# Fitting a helical minibinder to an archaeal pyruvate kinase C-terminal domain-containing protein

The chemical problem at this site was that charged and nonpolar groups sat side by side. The target, an archaeal pyruvate kinase C-terminal domain-containing protein, presented arginines and lysines next to loops carrying methionine, phenylalanine and leucine, and a 63-residue minibinder had to accommodate both, initially through its first helix. All structures and binding effects described here were computed, and none was measured.

Target sequence: MPKIEVVYFENGGPDNTDDALQIAKSYAEKNNIRNIICASTSGATGLKLIDSFDSEKFNLIIVTHASGFMKKNFQELLPENREKIQQKPNAKILTSIHAFSGISRSFRKSLKVHTPVEIIARMLRSVFGDGLKVCIEIVLMAADAGFITCDQDVLAIAGTGRGADTVVLIRPAYTANFLDLRVKQILCKPNTW

Starting binder: SNYENEELLDEAKMRINYYLEVKDHKQARKVIKEVAEELYKKYGGRTEEIREALEELYSLLRQ

Predicted starting complex, target first:
């Protein structure tokens, strides 16, 4: 039976980013995982990702917040970071509707009603931590965008608020077939949240 | 309700984390002050729950 080591950070948050990226890099090289999907609101974690995964063999997908998520007519991805990421031929920026927070966010804010998709997201954040919920979310988004296929495992990288503290091996699914998604291995995550 | 406070706090955390990433600590602290004013006004004073919520926001500044 294969054995893997799992890293549990004492606390979540951005101080874990370099360690999380090194864990992801080492696993991807050892196991020939080519699709690497990373949440990056401002692009800061995305720049660290493309520096760490410098081989063009990797398909790097950097997922931002949807435009207007924080405020009207505003994109949180910094223009200078967008430019640097776009210079890498094997890196893609994904800015789209969130898998767990699209139209449902509007109903929550205006009608004070939690939809089923937001209840699922809340369960994931509460039971497993913010990073795991975001890892699942960005894989669904990448699959629906056509940036990955669902017949190969991927690494997803996300964090708590900003940076990275969670790395997960996932068999992807499309949102229409969400229940086919498999969280296969958790390589690191916070031990407290 | 608890749901309204959770939304307010979740949106505040998102804004604070953004401002910290762009190194605008003044705006990050301003978000906390705005949340504090809104909670004190809604509940007519300070409670342990409000104190705990605000401490959670302040802790982000120390990361």

Every substitution was made in the binder, and each candidate was built on and compared with the best design so far.

## 1. Glu11Phe/Asn17Asp/Leu20Lys

Here's what Glu11Phe/Asn17Asp/Leu20Lys did to this binder: it lowered predicted affinity. Glu11 had formed salt bridges with target Arg105 and Lys109, whereas Phe11 lay against target Phe69 and Met70. Asp17 lost the asparagine's contact with target Gly161 and its hydrogen bond to Arg162, while Lys20 gave up the leucine's contact with that arginine. The new nonpolar contacts apparently did not repay these losses, and the starting design stayed.

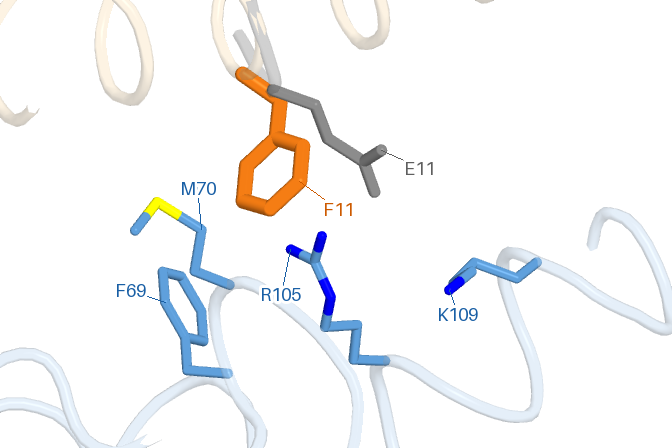
Glu11Phe near target Phe69, Met70, Arg105 and Lys109, with the old side chain gray, the new one orange and target residues blue. These views use one predicted model apiece and draw its polar contacts as dashes; the text follows the consensus of the predictions, so the two can differ.

## 2. Asn17Trp/Tyr18Trp

With Asn17Trp/Tyr18Trp applied, predicted binding went down. Trp17 still touched target Gly161 and Arg162 but lacked the hydrogen bond. Trp18 kept the tyrosine's contacts with target Met70, Phe74 and Glu76, reached Leu78 and hydrogen-bonded to the Glu76 backbone. However, binder Met14 lost target Met70 and binder Leu20 lost target Arg162, so the bulky rings may have displaced their neighbors. Neither was kept.

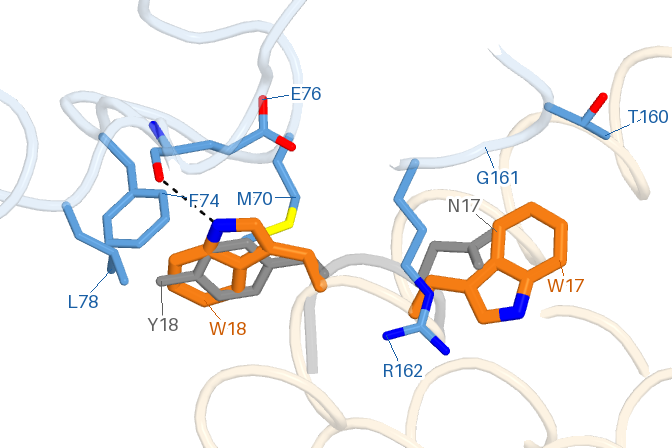
Asn17Trp and Tyr18Trp with target Met70, Phe74, Glu76, Leu78, Gly161 and Arg162.

## 3. Glu6Tyr/Tyr18Arg/Glu21Gln

A note on Glu6Tyr/Tyr18Arg/Glu21Gln: it greatly weakened predicted affinity. The candidate could not be placed reliably and was dropped, leaving only the old contacts to reason from. Glu6 had paired with target Arg122, Tyr18 had covered a largely nonpolar patch, and Glu21 had hydrogen-bonded to target Ser42 beside Arg162. Removing acids and adding an arginine plausibly suited this basic surface poorly.

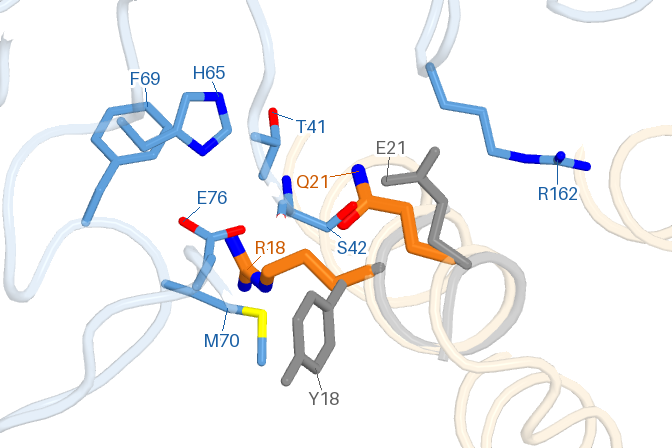
Tyr18Arg and Glu21Gln, laid onto the earlier design's pose, with target Ser42, Phe69, Met70, Glu76 and Arg162.

## 4. Glu11Ile/Leu60Met

When Glu11Ile/Leu60Met was introduced, modelled binding was sharply weakened. No dependable binding mode emerged, and the pair was discarded. Leu60, in the third helix, had only grazed target Arg162. The likelier cause was Ile11, which could not replace the salt bridges to target Arg105 and Lys109, although the substitutions were not tested separately.

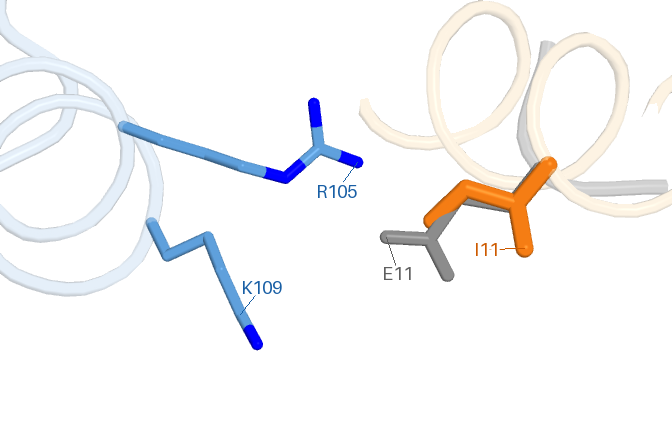
Glu11Ile beside target Arg105 and Lys109.

## 5. Glu11Asp/Glu21Ile

In the Glu11Asp/Glu21Ile variant, predicted recognition of the target was far poorer than in the starting design. Its placement was uncertain too. Asp11 kept the charge but shortened the reach toward target Arg105 and Lys109, while the Ile21 side chain could not hydrogen-bond to target Ser42. Either could have mattered, and neither was retained.

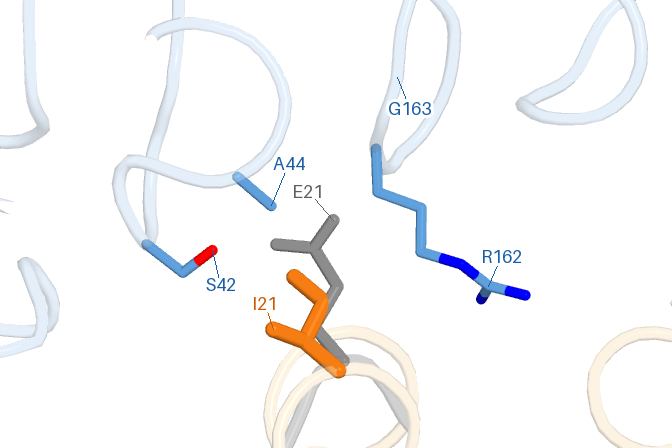
Glu21Ile among target Ser42, Ala44, Arg162 and Gly163.

## 6. Glu6Asp/Asn17Leu

What Glu6Asp/Asn17Leu did was to lower predicted affinity steeply. There was again no trustworthy complex to inspect. The shorter acid may have fallen short of target Arg122, and leucine, though similar in size to asparagine, had no amide to hydrogen-bond with target Arg162. The starting design remained the best design so far.

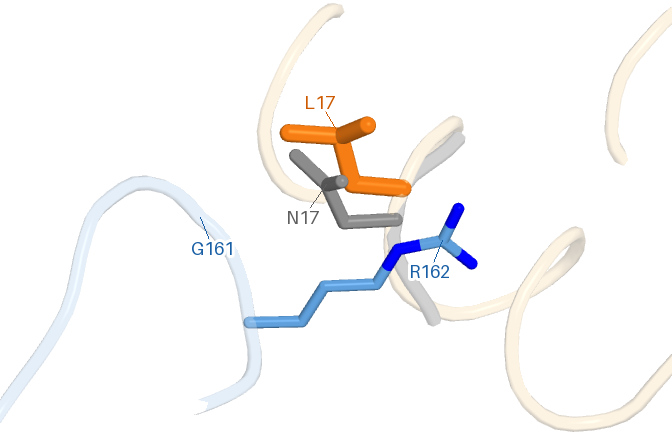
Asn17Leu next to target Gly161 and Arg162.

## 7. Asn2Asp/Glu21Asp/His25Asn

Once Asn2Asp/Glu21Asp/His25Asn was applied, predicted binding went up. Asp21 preserved the hydrogen bond to target Ser42 and the contact with Arg162, while positions 2 and 25 had no lasting target contact before or after. Binder Tyr18 gained a hydrogen bond to the target's Glu76 backbone and binder Gln63 met target Pro14, though binder Glu7 and Asn17 lost some packing. The shorter acid may have let the helix settle differently, but its contribution was not isolated. All three were carried forward.

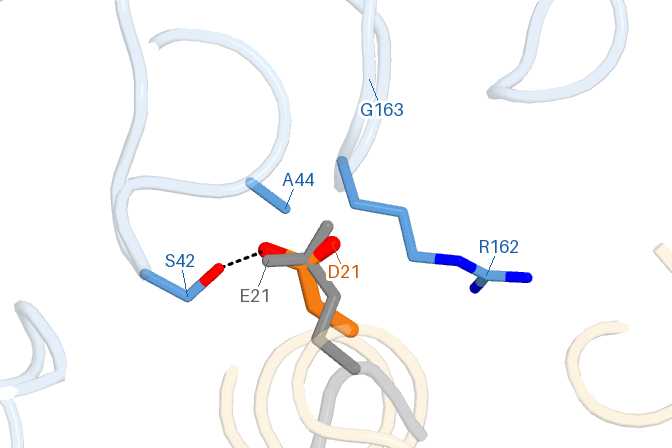
Glu21Asp with target Ser42, Ala44, Arg162 and Gly163.

## 8. Leu8Ile/Glu11Lys/Asp21Glu

As for Leu8Ile/Glu11Lys/Asp21Glu, it weakened predicted affinity substantially. Position 8 stayed clear of the target. Lys11 lost the salt bridge to target Arg105 and put a positive charge near a basic patch. Glu21 kept the Ser42 hydrogen bond and also touched target Ala44, but binder Tyr18 lost its bond to the target's Glu76 backbone. Both the charge reversal and the longer acid were plausible causes, and candidate 7 stayed.

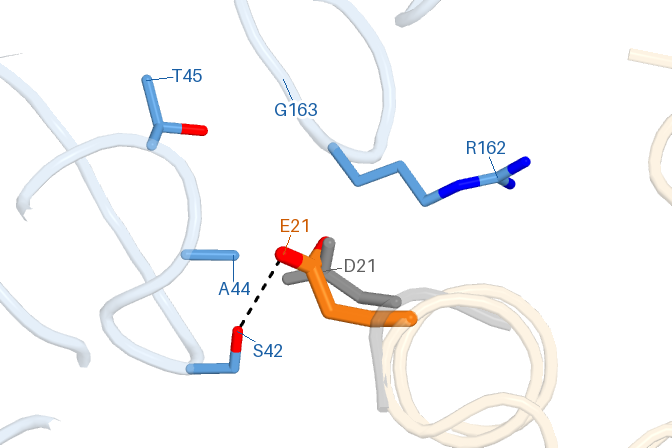
Asp21Glu near target Ser42, Ala44, Thr45 and Arg162.

## 9. Glu6Phe/Gln63Ile

Introducing Glu6Phe/Gln63Ile into the best design so far weakened modelled binding. Phe6 only brushed target Arg122, as Glu6 had in this design, and the terminal Ile63 rested on target Pro14 just as glutamine had. These contacts did not explain the decline, though exposing nonpolar side chains to water may have carried a cost. The pair was set aside.

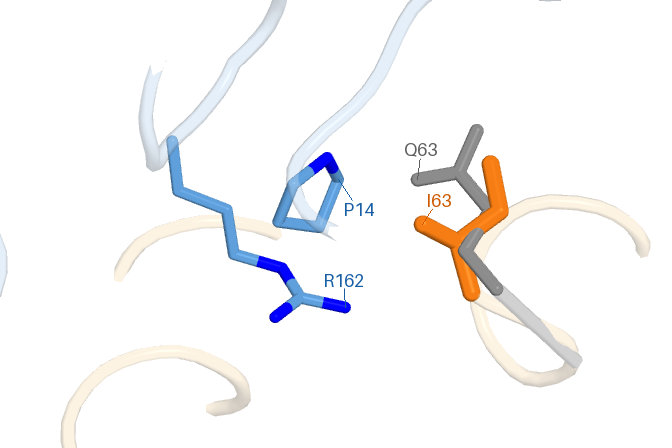
Gln63Ile with target Pro14 and Arg162.

## 10. Glu11Met/Asn17Glu/Gln63Phe

The Glu11Met/Asn17Glu/Gln63Phe variant was predicted to recognize the target far less well than candidate 7. Met11 exchanged the salt bridge to target Arg105 for contact with Met70, which binder Met14 lost. Phe63 left target Pro14. Glu17 turned the hydrogen bond with target Arg162 into a salt bridge, and binder Glu7 picked up target Arg105, yet those new charge pairs did not rescue the candidate. It was not kept.

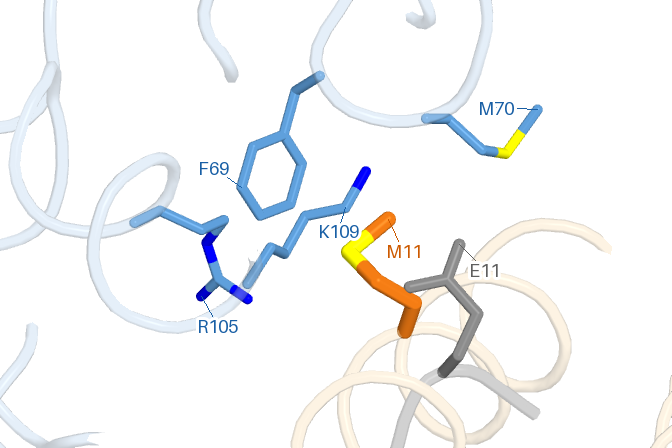
Glu11Met near target Phe69, Met70, Arg105 and Lys109.

## 11. Tyr3Glu/Arg15Leu/Leu20Lys

Here's what Tyr3Glu/Arg15Leu/Leu20Lys did: it raised predicted affinity. Tyr3 had lain against target Lys112 and His114 and hydrogen-bonded to the Arg108 backbone; Glu3 hydrogen-bonded to His114 instead. Leu15 kept the contact with target Met70, plausibly a better partner for leucine than for arginine. Lys20 stayed against target Arg162.

Elsewhere, binder Tyr18 reached target Thr41 and binder Glu7 regained packing against target Arg108, while binder Asn17 traded its hydrogen bond to Arg162 for simple contact. Leu20Lys had also appeared in candidate 1, so it was no guarantee of improvement. All three were carried forward.

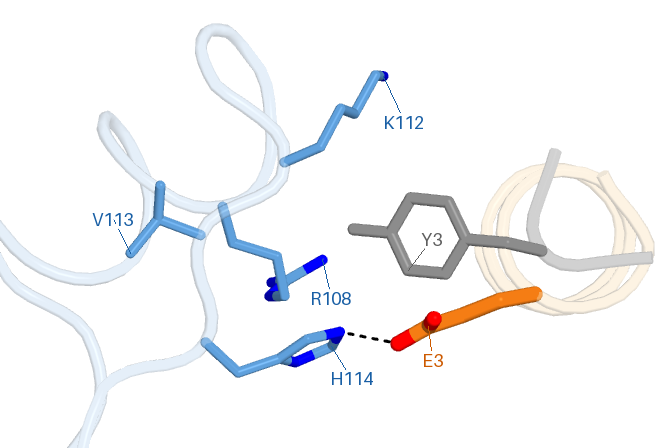
Tyr3Glu with target Arg108, Lys112, Val113 and His114.

## 12. Glu4Ser/Leu15Ile/Asn25Val

With Glu4Ser/Leu15Ile/Asn25Val applied, predicted binding went down a long way. Ser4 lost the salt bridge that Glu4 had been making with target Lys112, and Val25 lost the loop's contact with target Leu78. Ile15 still touched target Met70, but the binder shifted, taking its Tyr18 off target Thr41 and Ser42 and leaving its Lys20 near the like charge of target Arg162. Losing holds at both ends of the helix may have allowed the slip. Candidate 11 stayed.

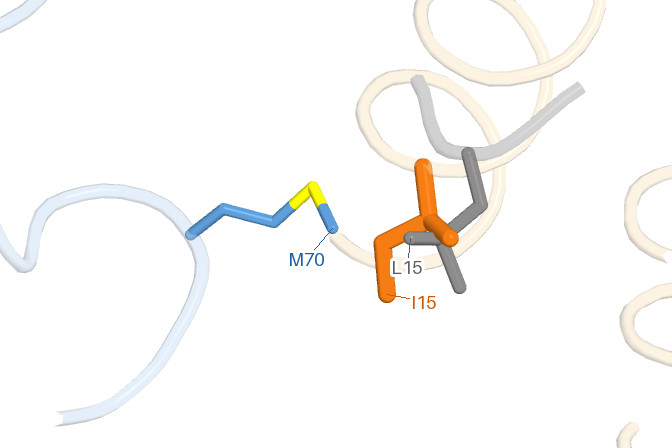
Leu15Ile against target Met70.

## 13. Glu11Arg/Tyr18Trp/Ala28Gly

A note on Glu11Arg/Tyr18Trp/Ala28Gly: it severely weakened predicted affinity. No convincing arrangement was found, and the candidate was discarded. Arg11 reversed the charge that had paired with target Lys109. Trp18 enlarged a residue already fitted among target Thr41, Ser42, Met70, Phe74 and Glu76. Ala28 had only skimmed target Phe74 and Leu78, but glycine could have loosened the second helix.

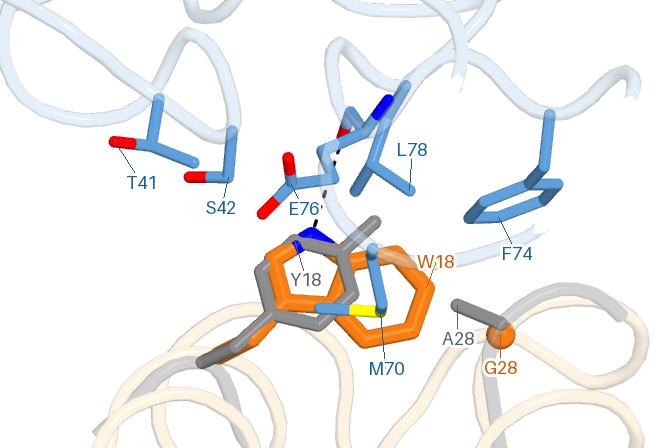
Tyr18Trp and Ala28Gly with target Thr41, Ser42, Met70, Phe74, Glu76 and Leu78.

## 14. Leu8Ile/Ala12Val

When Leu8Ile/Ala12Val was introduced, modelled binding improved. Neither first-helix position held a steady contact with the target before or after, so the interface offered no direct explanation. The branched side chains may have adjusted packing within the binder. Both were kept, which also suggested that Leu8Ile had not been the main problem in candidate 8.

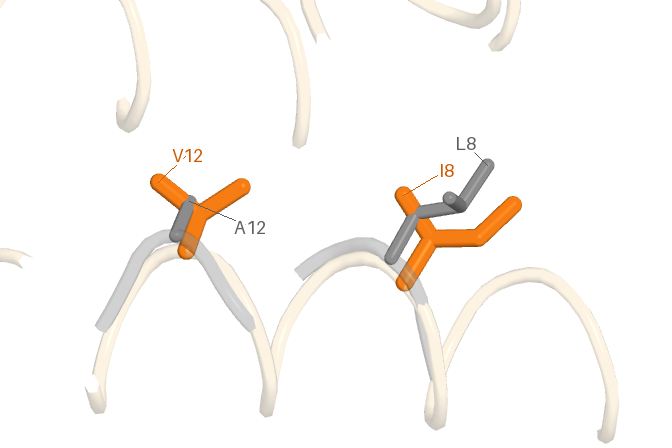
Leu8Ile and Ala12Val, with no target residue close enough to be drawn.

## 15. Glu11Leu/Val22Ala/Val31Gly

In the Glu11Leu/Val22Ala/Val31Gly variant, predicted recognition was poorer than in the best design so far. Leu11 lost the salt bridge to target Lys109 and found no other partner. Ala22 still reached target Leu78, but Gly31 only grazed target Met70 and Lys71, where valine had sat against Lys71 and Phe74. Binder Glu38 also lost its salt bridge to target Lys71, suggesting a looser hold by the second helix. Binder Glu6 paired with target Arg122 again, but the candidate was not kept.

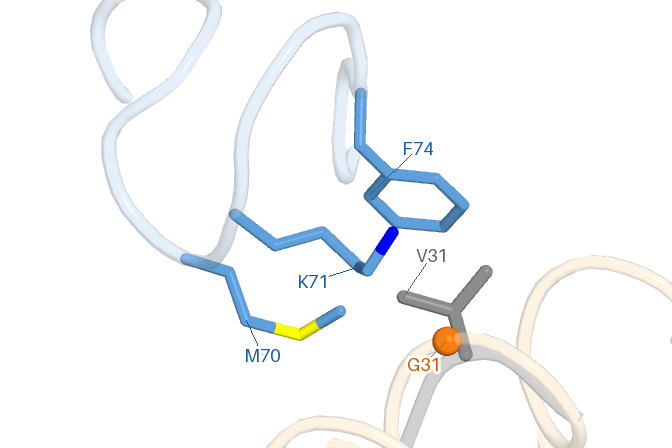
Val31Gly near target Met70, Lys71 and Phe74.

## What this target wanted from a binder

Candidate 14 was the best overall, with a confidently modelled interface and far better predicted binding than the start. It carried Asn2Asp/Tyr3Glu/Leu8Ile/Ala12Val/Arg15Leu/Leu20Lys/Glu21Asp/His25Asn.

Final binder: SDEENEEILDEVKMLINYYKDVKDNKQARKVIKEVAEELYKKYGGRTEEIREALEELYSLLRQ

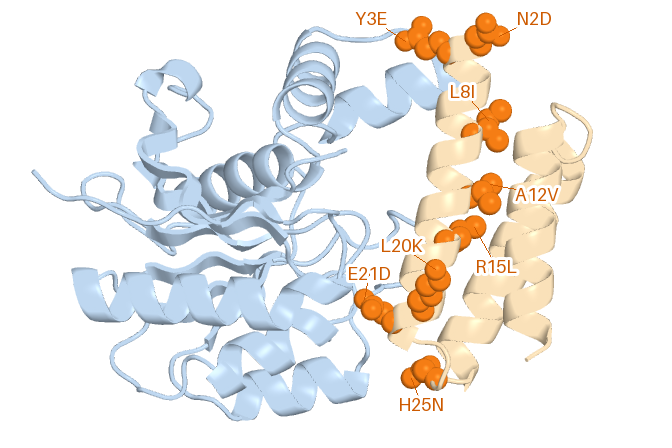
The whole final complex, with the target pale blue, the binder pale orange and side chains that differ from the start as orange spheres.

The predictions favored a nonpolar center flanked by acids, although substitutions always came in groups and individual preferences remained inferences. At the center, binder Tyr18 covered target Thr41, Ser42, Met70 and Phe74 and hydrogen-bonded to the Glu76 backbone. Around it, binder Met14, Leu15, Val22 and Val31 met target Phe69, Met70, Leu78 and Phe74, respectively.

On the flanks, binder Glu4, Glu7 and Glu11 paired with target Lys112, Arg108 and Lys109, and binder Glu34 and Glu38 with target Lys71. Binder Glu3 hydrogen-bonded to target His114, and the short Asp21 engaged target Ser42 and Arg162. Small amides suited binder position 17, against target Gly161 and Arg162, and position 25, which ended up hydrogen-bonded to target Glu80.

The predictions argued against replacing binder Glu11, Asn17 or Tyr18, since every candidate that did so fared worse. They also disfavored sets that removed the acid at binder position 4 or 21, or put glycine into the second helix. Extra bulk and new contacts were not enough when the existing charge pairs and the fit around the tyrosine were disturbed.